The site on this helix-turn-helix transcriptional regulator from Pseudomonadota mixes exposed hydrocarbon with charged side chains, many of them acidic. A binder has to cover the nonpolar surface without stripping water from charges that it cannot pair. All structures and binding effects described here are computed, and none is measured.

Target sequence: MSLRERVARNLRRLRQEKSVSQEELAHLAQVNRNYVGMLEREEYAASIDMLEKLALALDIDPIEFLRADT

Starting nanobody (VHH): QLQLVESGGGLVQAGGSMRLSCAASRNIINYIMGWHRQAPGKQRELVAKIAGSVTLYADSVKGRFTISRDNTKNTVYLQMNSLKVEDTAVYYCAAKLSSEDGRYWGQGTQVTVSS

A model of the two together, with the target as the first chain:
């Protein structure tokens, strides 16, 4: 599993656990409204700063996007 | 066990400025810190939050309010500019450790904006 794929899977899971749409998350994180969808489709590489913004919007530690499946 | 104490609230004229402070009883470097507010008859709402150097704001305050933190003083600030009557509320400091579900809350400080 690539790192891009891991981030995409974790982002989708964590967002859905919070009942937040891709558009809502982009708004909360103050990022381009297309970025969340692009990340979940593995069409864009998230910067460290992007992951930090998304994590703050979801009230989680950014490391959760990189966490391996257990 | 984390204690939060807000200060700096009071009465201010519309268009004015005010700075709120939140002193924490211990190191806040690993916490998501934030300000929430509750106007009479409304639910408590997020105003701003900060983790590390990253900040997020509610739409209603974006461009007018600034959250900041001083980790050496275990203190979080809310600079409020261009205040409106609609900003009248009790402002609460909040802290959340990102690995946990619960939040710590302060007792709140009243901000009243008069026309």
């Amino acid at each position: 599993m690539s790192l891009r794929e891991r981030v995409a899977r974790n982002l989708r899971r964590l967002r859905q656990e919070k009942s937040v749409s891709q558009e809502e998350l982009a708004h909360l994180a103050q990022v381009n409204r297309n970025y969340v969808g692009m990340l979940e489709r593995e069409e864009y590489a998230a910067s460290i700063d992007m992951l930090e913004k998304l994590a703050l919007a979801l009230d989680i530690d950014p490391i959760e996007f990189l966490r391996a499946d257990t | 066990q984390l204690q939060l104490v807000e200060s700096g609230g009071g009465l201010v004229q519309a268009g004015g400025s005010m700075r709120l402070s939140c002193a924490a009883s211990r190191n806040i470097i690993n916490y998501i810190m934030g300000w929430h507010r509750q106007a009479p008859g409304k639910q408590r709402e997020l105003v701003a939050k900060i983790a590390g150097s990253v900040t997020l704001y509610a739409d209603s305050v974006k461009g007018r309010f600034t959250i900041s933190r001083d980790n050496t003083k275990n203190t979080v600030y809310l600079q409020m500019n261009s205040l409106k009557v609609e900003d009248t509320a009790v402002y609460y400091c909040a802290a959340k450790l990102s690995s946990e579900d619960g939040r710590y809350w302060g007792q709140g400080t009243q901000v009243t904006v008069s026309s």

Numbering is sequential along each chain and follows no antibody scheme. At the start, binder Lys49 in CDR2 hydrogen bonds to the backbone of target Leu56 and, like Arg103 in CDR3, forms a salt bridge with target Asp59.

## Mutant 1: A51L

In terms of predicted binding, A51L is neither a gain nor a loss relative to the starting design. In CDR2, Ala51 only grazes target Leu56, whereas leucine rests against it and target Pro62. Binder Ser98 also gains a hydrogen bond to target Asp61, but these additions bring no clear benefit and the swap is set aside.

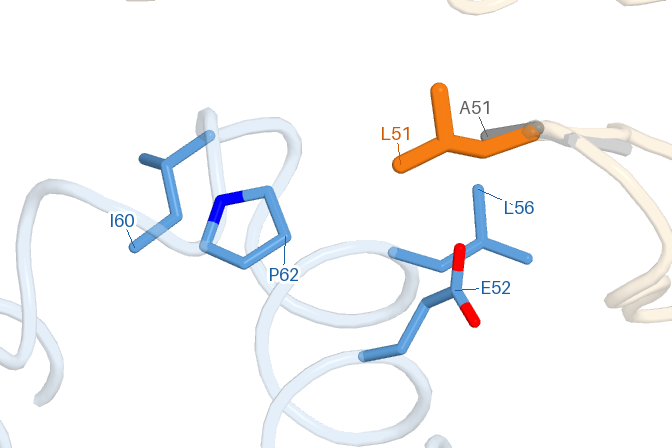
A51L, with the old side chain gray, the new one orange, and target Glu52, Leu56, Ile60 and Pro62 blue. Dashes in these pictures mark polar contacts in a single prediction; the text goes by what most predictions agree on, which may be fewer bonds.

## Mutant 2: L56Y

The predicted grip of the L56Y variant loosens. Binder Leu56, in CDR2, lies against target Ala29, Gln30, Leu56 and Ala57, but the tyrosine mutant cannot be placed reliably. A large ring with a polar tip may fit this patch poorly.

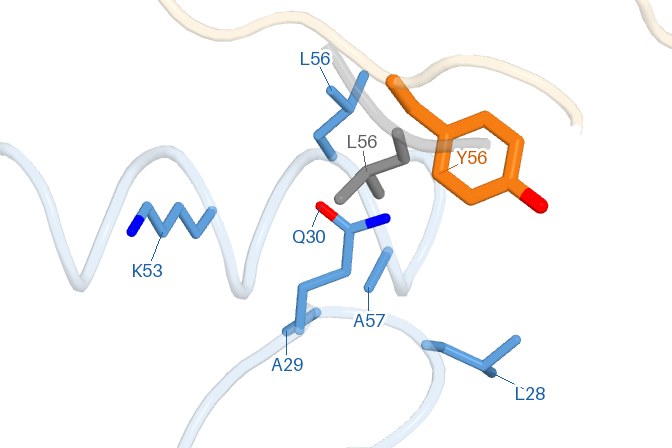
L56Y beside target Leu28, Ala29, Gln30, Lys53, Leu56 and Ala57.

## Mutant 3: K96N

In this model, K96N appears to leave the binder worse at binding. Lys96 in CDR3 leans on target Asp59, and no dependable bound arrangement emerges with asparagine. The shorter, polar side chain may offer too little packing surface.

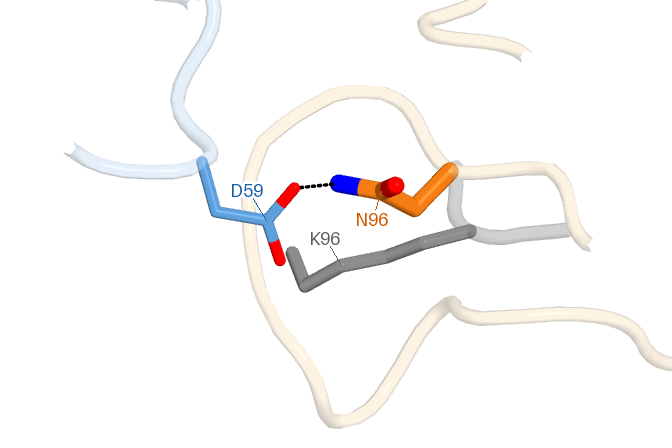
K96N beside target Asp59.

## Mutant 4: L56I

With L56I included, the binder is expected to outbind the running best, and the swap is carried forward. Isoleucine keeps contact with target Leu56 and Ala57 while giving up Ala29 and Gln30. Since leucine and isoleucine are isomers, the advantage probably comes from shape.

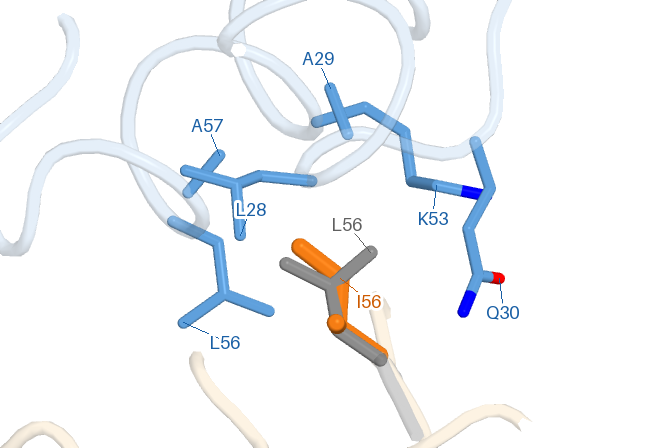
L56I among target Leu28, Ala29, Gln30, Lys53, Leu56 and Ala57.

## Mutant 5: I50P/Y57F/S98Y

For predicted binding, I50P/Y57F/S98Y is a large step backward. Beforehand, binder Ile50 brushes target Leu56, the Tyr57 backbone hydrogen bonds to target Gln30, and Ser98 meets target Ile60 and Asp61. The mutant has no reliable placement. Proline could distort the strand entering CDR2, or tyrosine could crowd CDR3, but the effects cannot be separated.

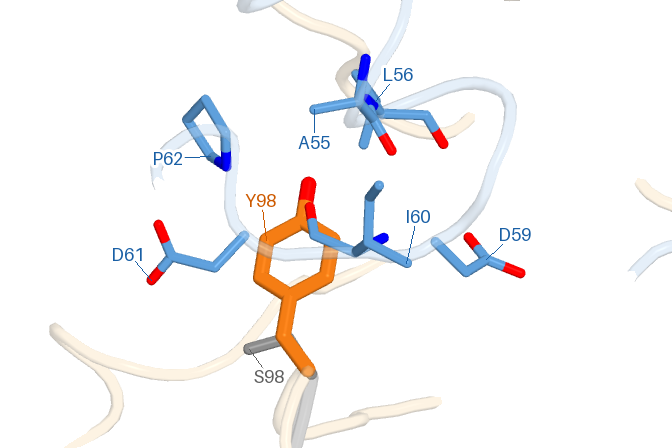
S98Y laid onto the earlier design's pose, with target Ala55, Leu56, Asp59, Ile60, Asp61 and Pro62.

## Mutant 6: T55A/K96F/S98P

The modelled grip of the T55A/K96F/S98P variant tightens, making it the running best. Binder position 55 stays marginal, Phe96 takes over lysine's contact with target Asp59, and Pro98 retains target Ile60 but releases Asp61. A positive charge at binder position 96 thus seems dispensable. Proline may stiffen CDR3, although no single swap can be credited.

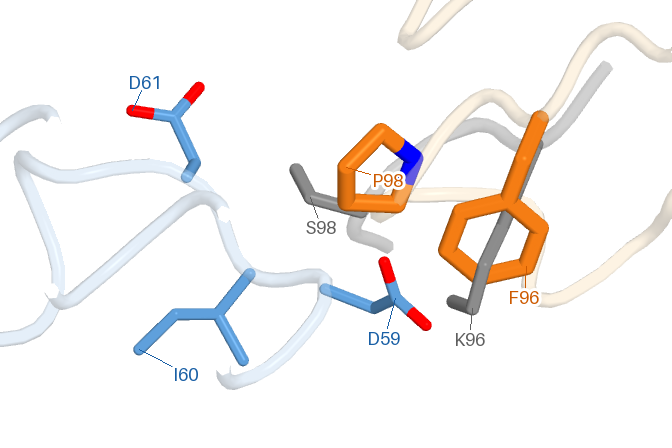
S98P and K96F near target Asp59, Ile60 and Asp61.

## Mutant 7: G52Q

In the model, G52Q leaves the binder far worse at binding. Gly52 in CDR2 hardly reaches target Glu52, and the glutamine mutant yields no trustworthy complex. So slight an original contact does not explain the loss.

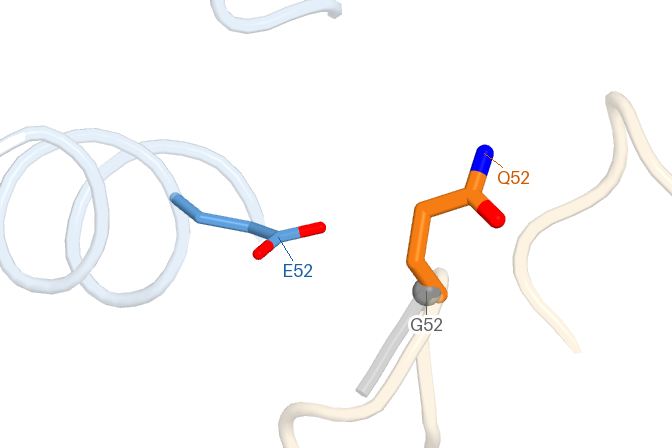
G52Q laid onto the earlier design's pose, near target Glu52.

## Mutant 8: V54T/I56L/F96S

With V54T/I56L/F96S, the binder is predicted to fall far short of the running best. Binder Val54 ordinarily covers target Glu52, Lys53 and Leu56, Ile56 meets target Leu28, Leu56 and Ala57, and Phe96 meets target Asp59. The new contacts are uncertain. Making two nonpolar side chains polar plausibly compounds the cost of undoing L56I.

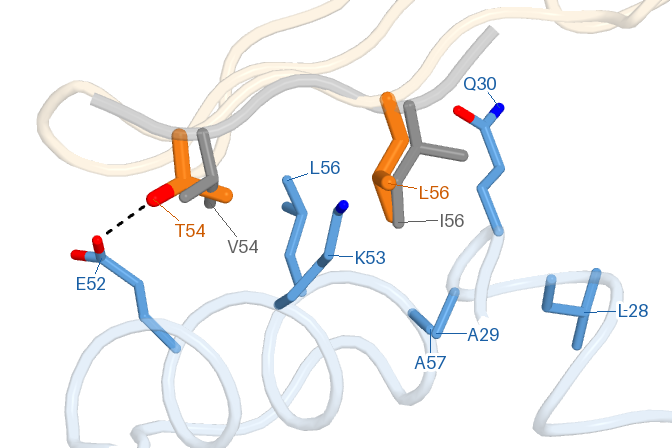
I56L and V54T with target Leu28, Ala29, Gln30, Glu52, Lys53, Leu56 and Ala57.

## Mutant 9: A51L/Y57K/G102E

In terms of computed binding, A51L/Y57K/G102E is an improvement, and all three swaps are kept. Binder Leu51 extends beyond target Leu56 to Glu52 and Pro62. Lys57 preserves the backbone hydrogen bond to target Gln30, while CDR3 position 102 still lacks a stable partner.

Elsewhere, binder Ile56 trades target Leu28 for Lys53, Pro98 gains target Asp59, and framework Asp59 loses its hydrogen bond to target His27. Because A51L alone is neutral in the starting design, the gain may depend on accompanying or earlier swaps.

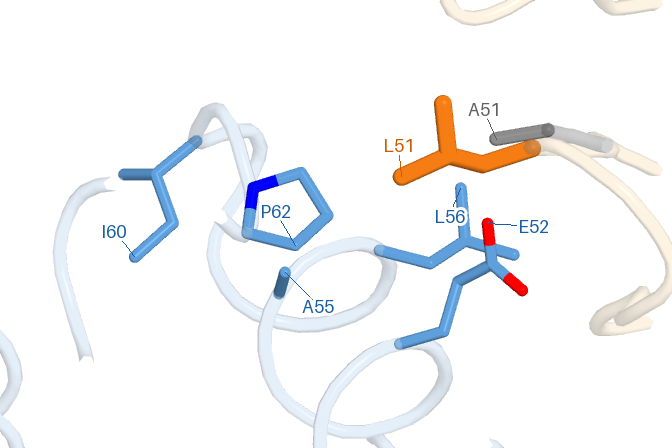
A51L with target Glu52, Ala55, Leu56, Ile60 and Pro62.

## Mutant 10: I32T/L51F/A55Y

The predicted grip of the I32T/L51F/A55Y variant loosens sharply. In CDR1, Thr32 keeps target Leu56 but loses Asp59. Binder Phe51 holds only target Glu52, Tyr55 remains peripheral, and Ile56 loses target Lys53. Despite the added rings, packing shrinks, which may account for the decline.

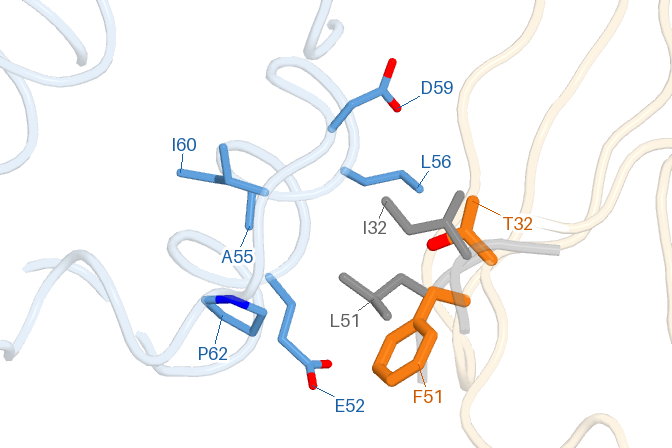
L51F and I32T with target Glu52, Ala55, Leu56, Asp59, Ile60 and Pro62.

## Mutant 11: I50V

In this model, I50V appears to leave binding no better or worse, and it is not retained. Either CDR2 side chain only skims target Leu56, so removing one carbon probably changes little at the interface.

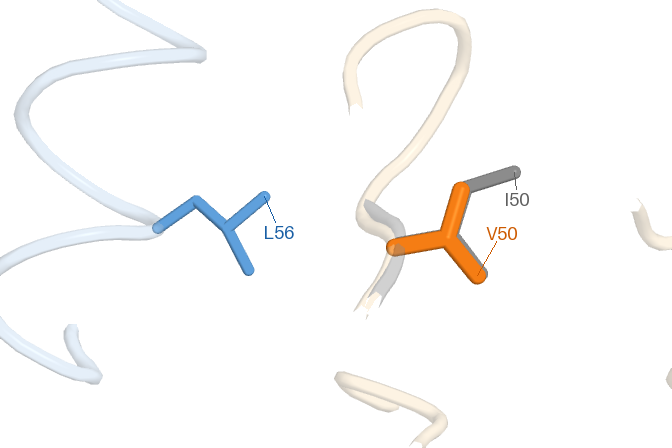
I50V near target Leu56.

## Mutant 12: G52H

With G52H included, the binder is expected to track the running best closely, so glycine stays. Histidine settles against target Glu52 as binder Leu51 loses that contact, and binder Lys62 picks up target Gln30. These exchanges may roughly cancel.

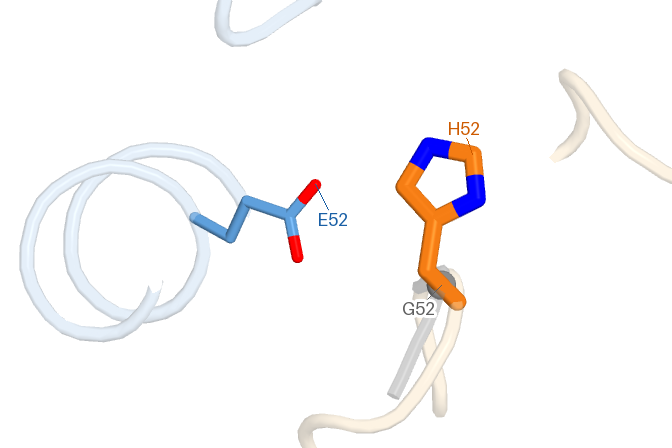
G52H beside target Glu52.

## Mutant 13: V54M/S99R/E100R

For predicted binding, V54M/S99R/E100R is an improvement and becomes the running best. Binder Met54 keeps valine's contacts with target Glu52 and Lys53 and reaches Asp49, though binder Ile56 loses target Lys53. In CDR3, Arg99 newly meets target Asp61, while position 100 remains unengaged. Longer reach and added positive charge could both suit this acidic surface, but neither is tested alone.

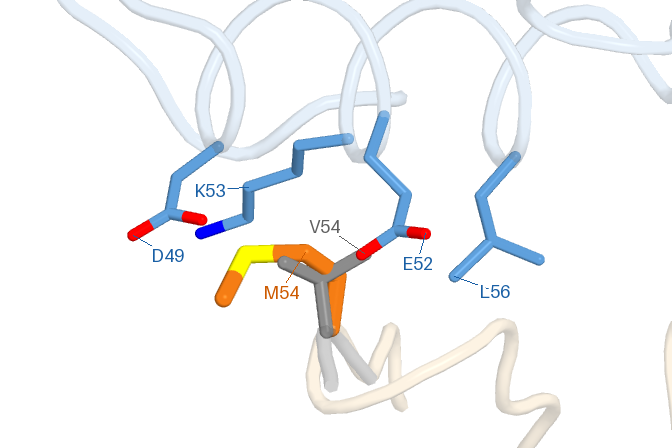
V54M with target Asp49, Glu52, Lys53 and Leu56.

## Mutant 14: L51G

The computed grip of the L51G variant loosens. Leucine's packing against target Glu52, Leu56 and Pro62 dwindles to glancing contact with the first two. New backbone hydrogen bonds from binder Gly52 and Ser53 to target Glu52 do not make up the difference, suggesting that the leucine side chain matters in this design.

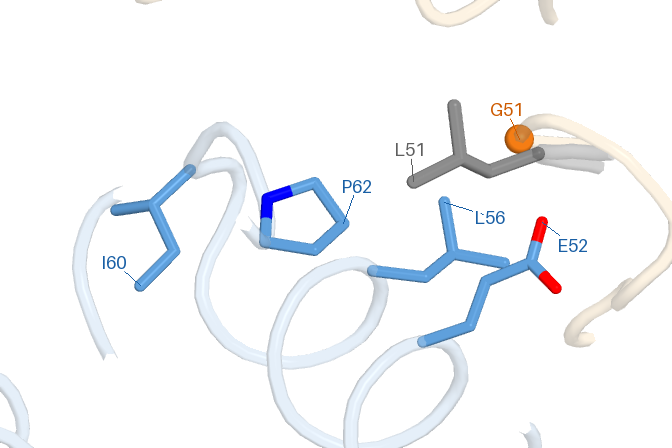
L51G with target Glu52, Leu56, Ile60 and Pro62.

## Mutant 15: L51A/M54V/I56L

As modelled, L51A/M54V/I56L leaves the binder worse at binding. Ala51 loses target Pro62 and most other packing, and Val54 exchanges target Asp49 for Leu56. Binder Leu56 regains target Ala29 and Gln30, and Ser53 hydrogen bonds to target Glu52. Shorter reach and the less favorable leucine shape may both contribute.

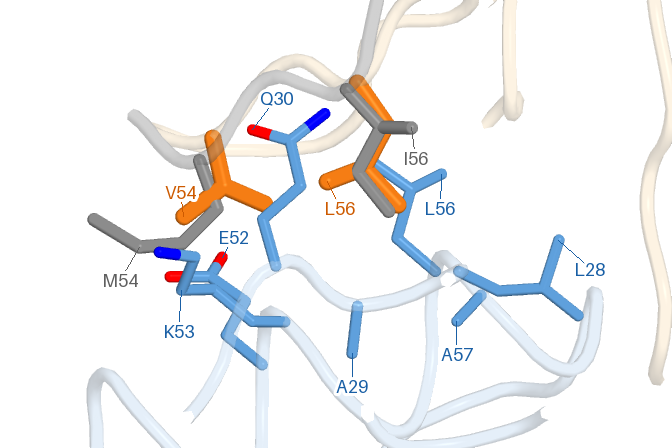
I56L and M54V with target Leu28, Ala29, Gln30, Glu52, Lys53, Leu56 and Ala57.

## Mutant 16: I32M/L51V/I56N

Carrying I32M/L51V/I56N, the binder is predicted to underperform the running best by a wide margin. All three original side chains touch target Leu56, and the mutant cannot be positioned with confidence. Placing asparagine's amide against nonpolar target Leu56 and Ala57 is one plausible cost.

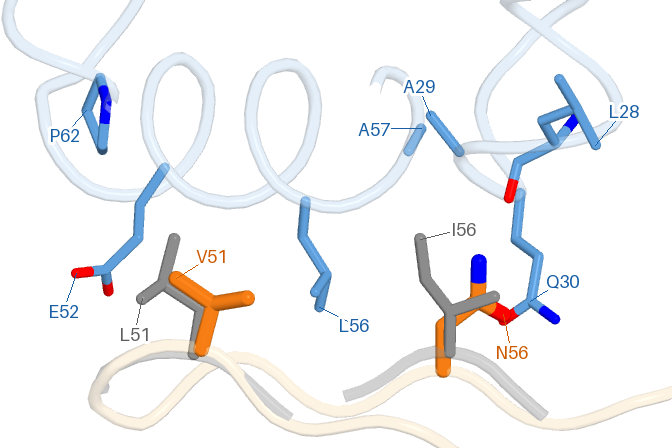
I56N and L51V laid onto the earlier design's pose, with target Leu28, Ala29, Gln30, Glu52, Leu56, Ala57 and Pro62.

## Mutant 17: I32F/I50F/G52H

In terms of modelled binding, I32F/I50F/G52H is a major step backward. Binder Phe32 adds target Ala55 to isoleucine's contacts, while Phe50 and His52 scarcely engage. Binder Leu51 loses target Leu56, possibly because a new ring disturbs the fit around it.

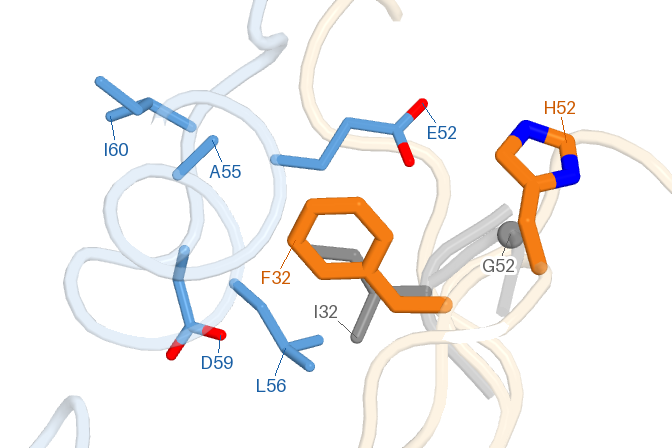
I32F and G52H with target Glu52, Ala55, Leu56, Asp59 and Ile60.

## Mutant 18: I32Y

The predicted grip of the I32Y variant loosens greatly. Tyrosine keeps target Leu56 and Asp59, adds target Ala55 and Ile60, and hydrogen bonds to the backbones of the latter pair. Yet binder Leu51 again loses target Leu56. A ring at binder position 32 may therefore disrupt neighboring packing worth more than the new bonds.

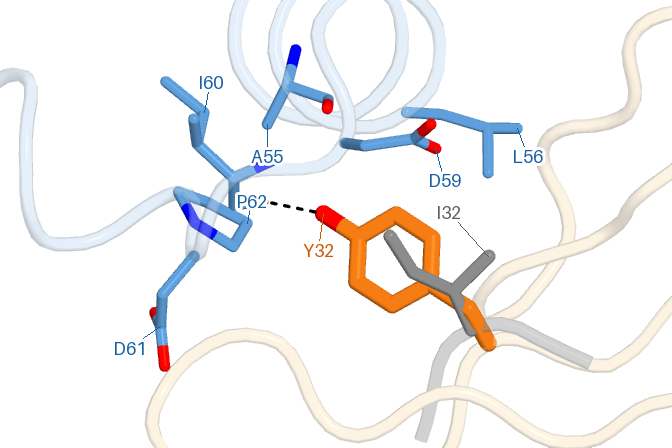
I32Y with target Ala55, Leu56, Asp59, Ile60, Asp61 and Pro62.

## Mutant 19: S53T/M54I/P98N

In this model, S53T/M54I/P98N appears to leave the binder much worse at binding. Thr53 loses serine's faint contact with target Glu52, Ile54 trades target Asp49 for Leu56, and Asn98 keeps target Ile60 but not Asp59. Binder Arg99 also leaves target Asp61, consistent with proline helping to position CDR3, although its role is not isolated.

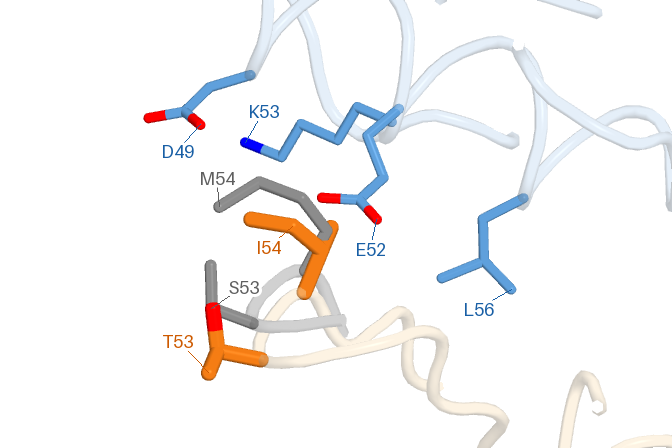
M54I and S53T with target Asp49, Glu52, Lys53 and Leu56.

## What the predictions favor

Mutant 13 is the overall best, carrying A51L/V54M/T55A/L56I/Y57K/K96F/S98P/S99R/E100R/G102E. It is predicted to bind far better than the starting design, with moderate confidence in the modelled interface.

Final sequence: QLQLVESGGGLVQAGGSMRLSCAASRNIINYIMGWHRQAPGKQRELVAKILGSMAIKADSVKGRFTISRDNTKNTVYLQMNSLKVEDTAVYYCAAFLPRRDERYWGQGTQVTVSS

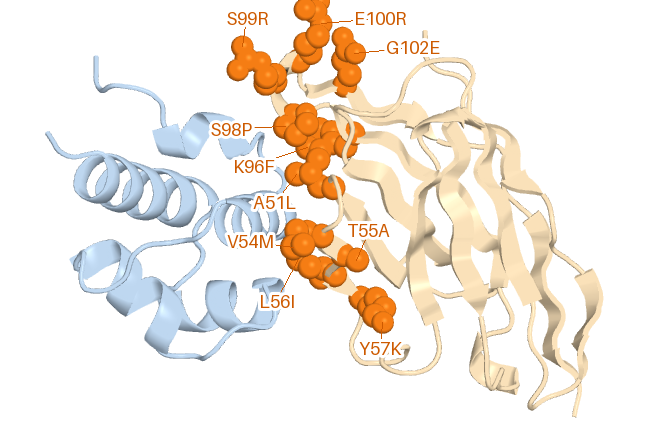
The final complex, with the target pale blue, the binder pale orange, and side chains that differ from the start as orange spheres.

The predictions favor surrounding target Leu56 with aliphatic side chains: isoleucine at binder positions 32 and 56, and leucine at 51. Binder Lys49, never varied, supplies a hydrogen bond to that residue's backbone and a salt bridge to target Asp59. Binder position 57 bonds to target Gln30 through its backbone with either tyrosine or lysine.

Around this center, combined swaps support a long, flexible Met54 reaching target Asp49, nonpolar Phe96 and Pro98 along the target loop at Asp59 and Ile60, and a positive Arg99 beside target Asp61.

On the binder, the predictions argue against rings at 32 and 56, glycine at 51, glutamine at 52, and small polar residues at 96. Extra hydrogen bonds do not rescue mutants that lose packing on target Leu56, so that nonpolar fit appears to be the first thing to preserve.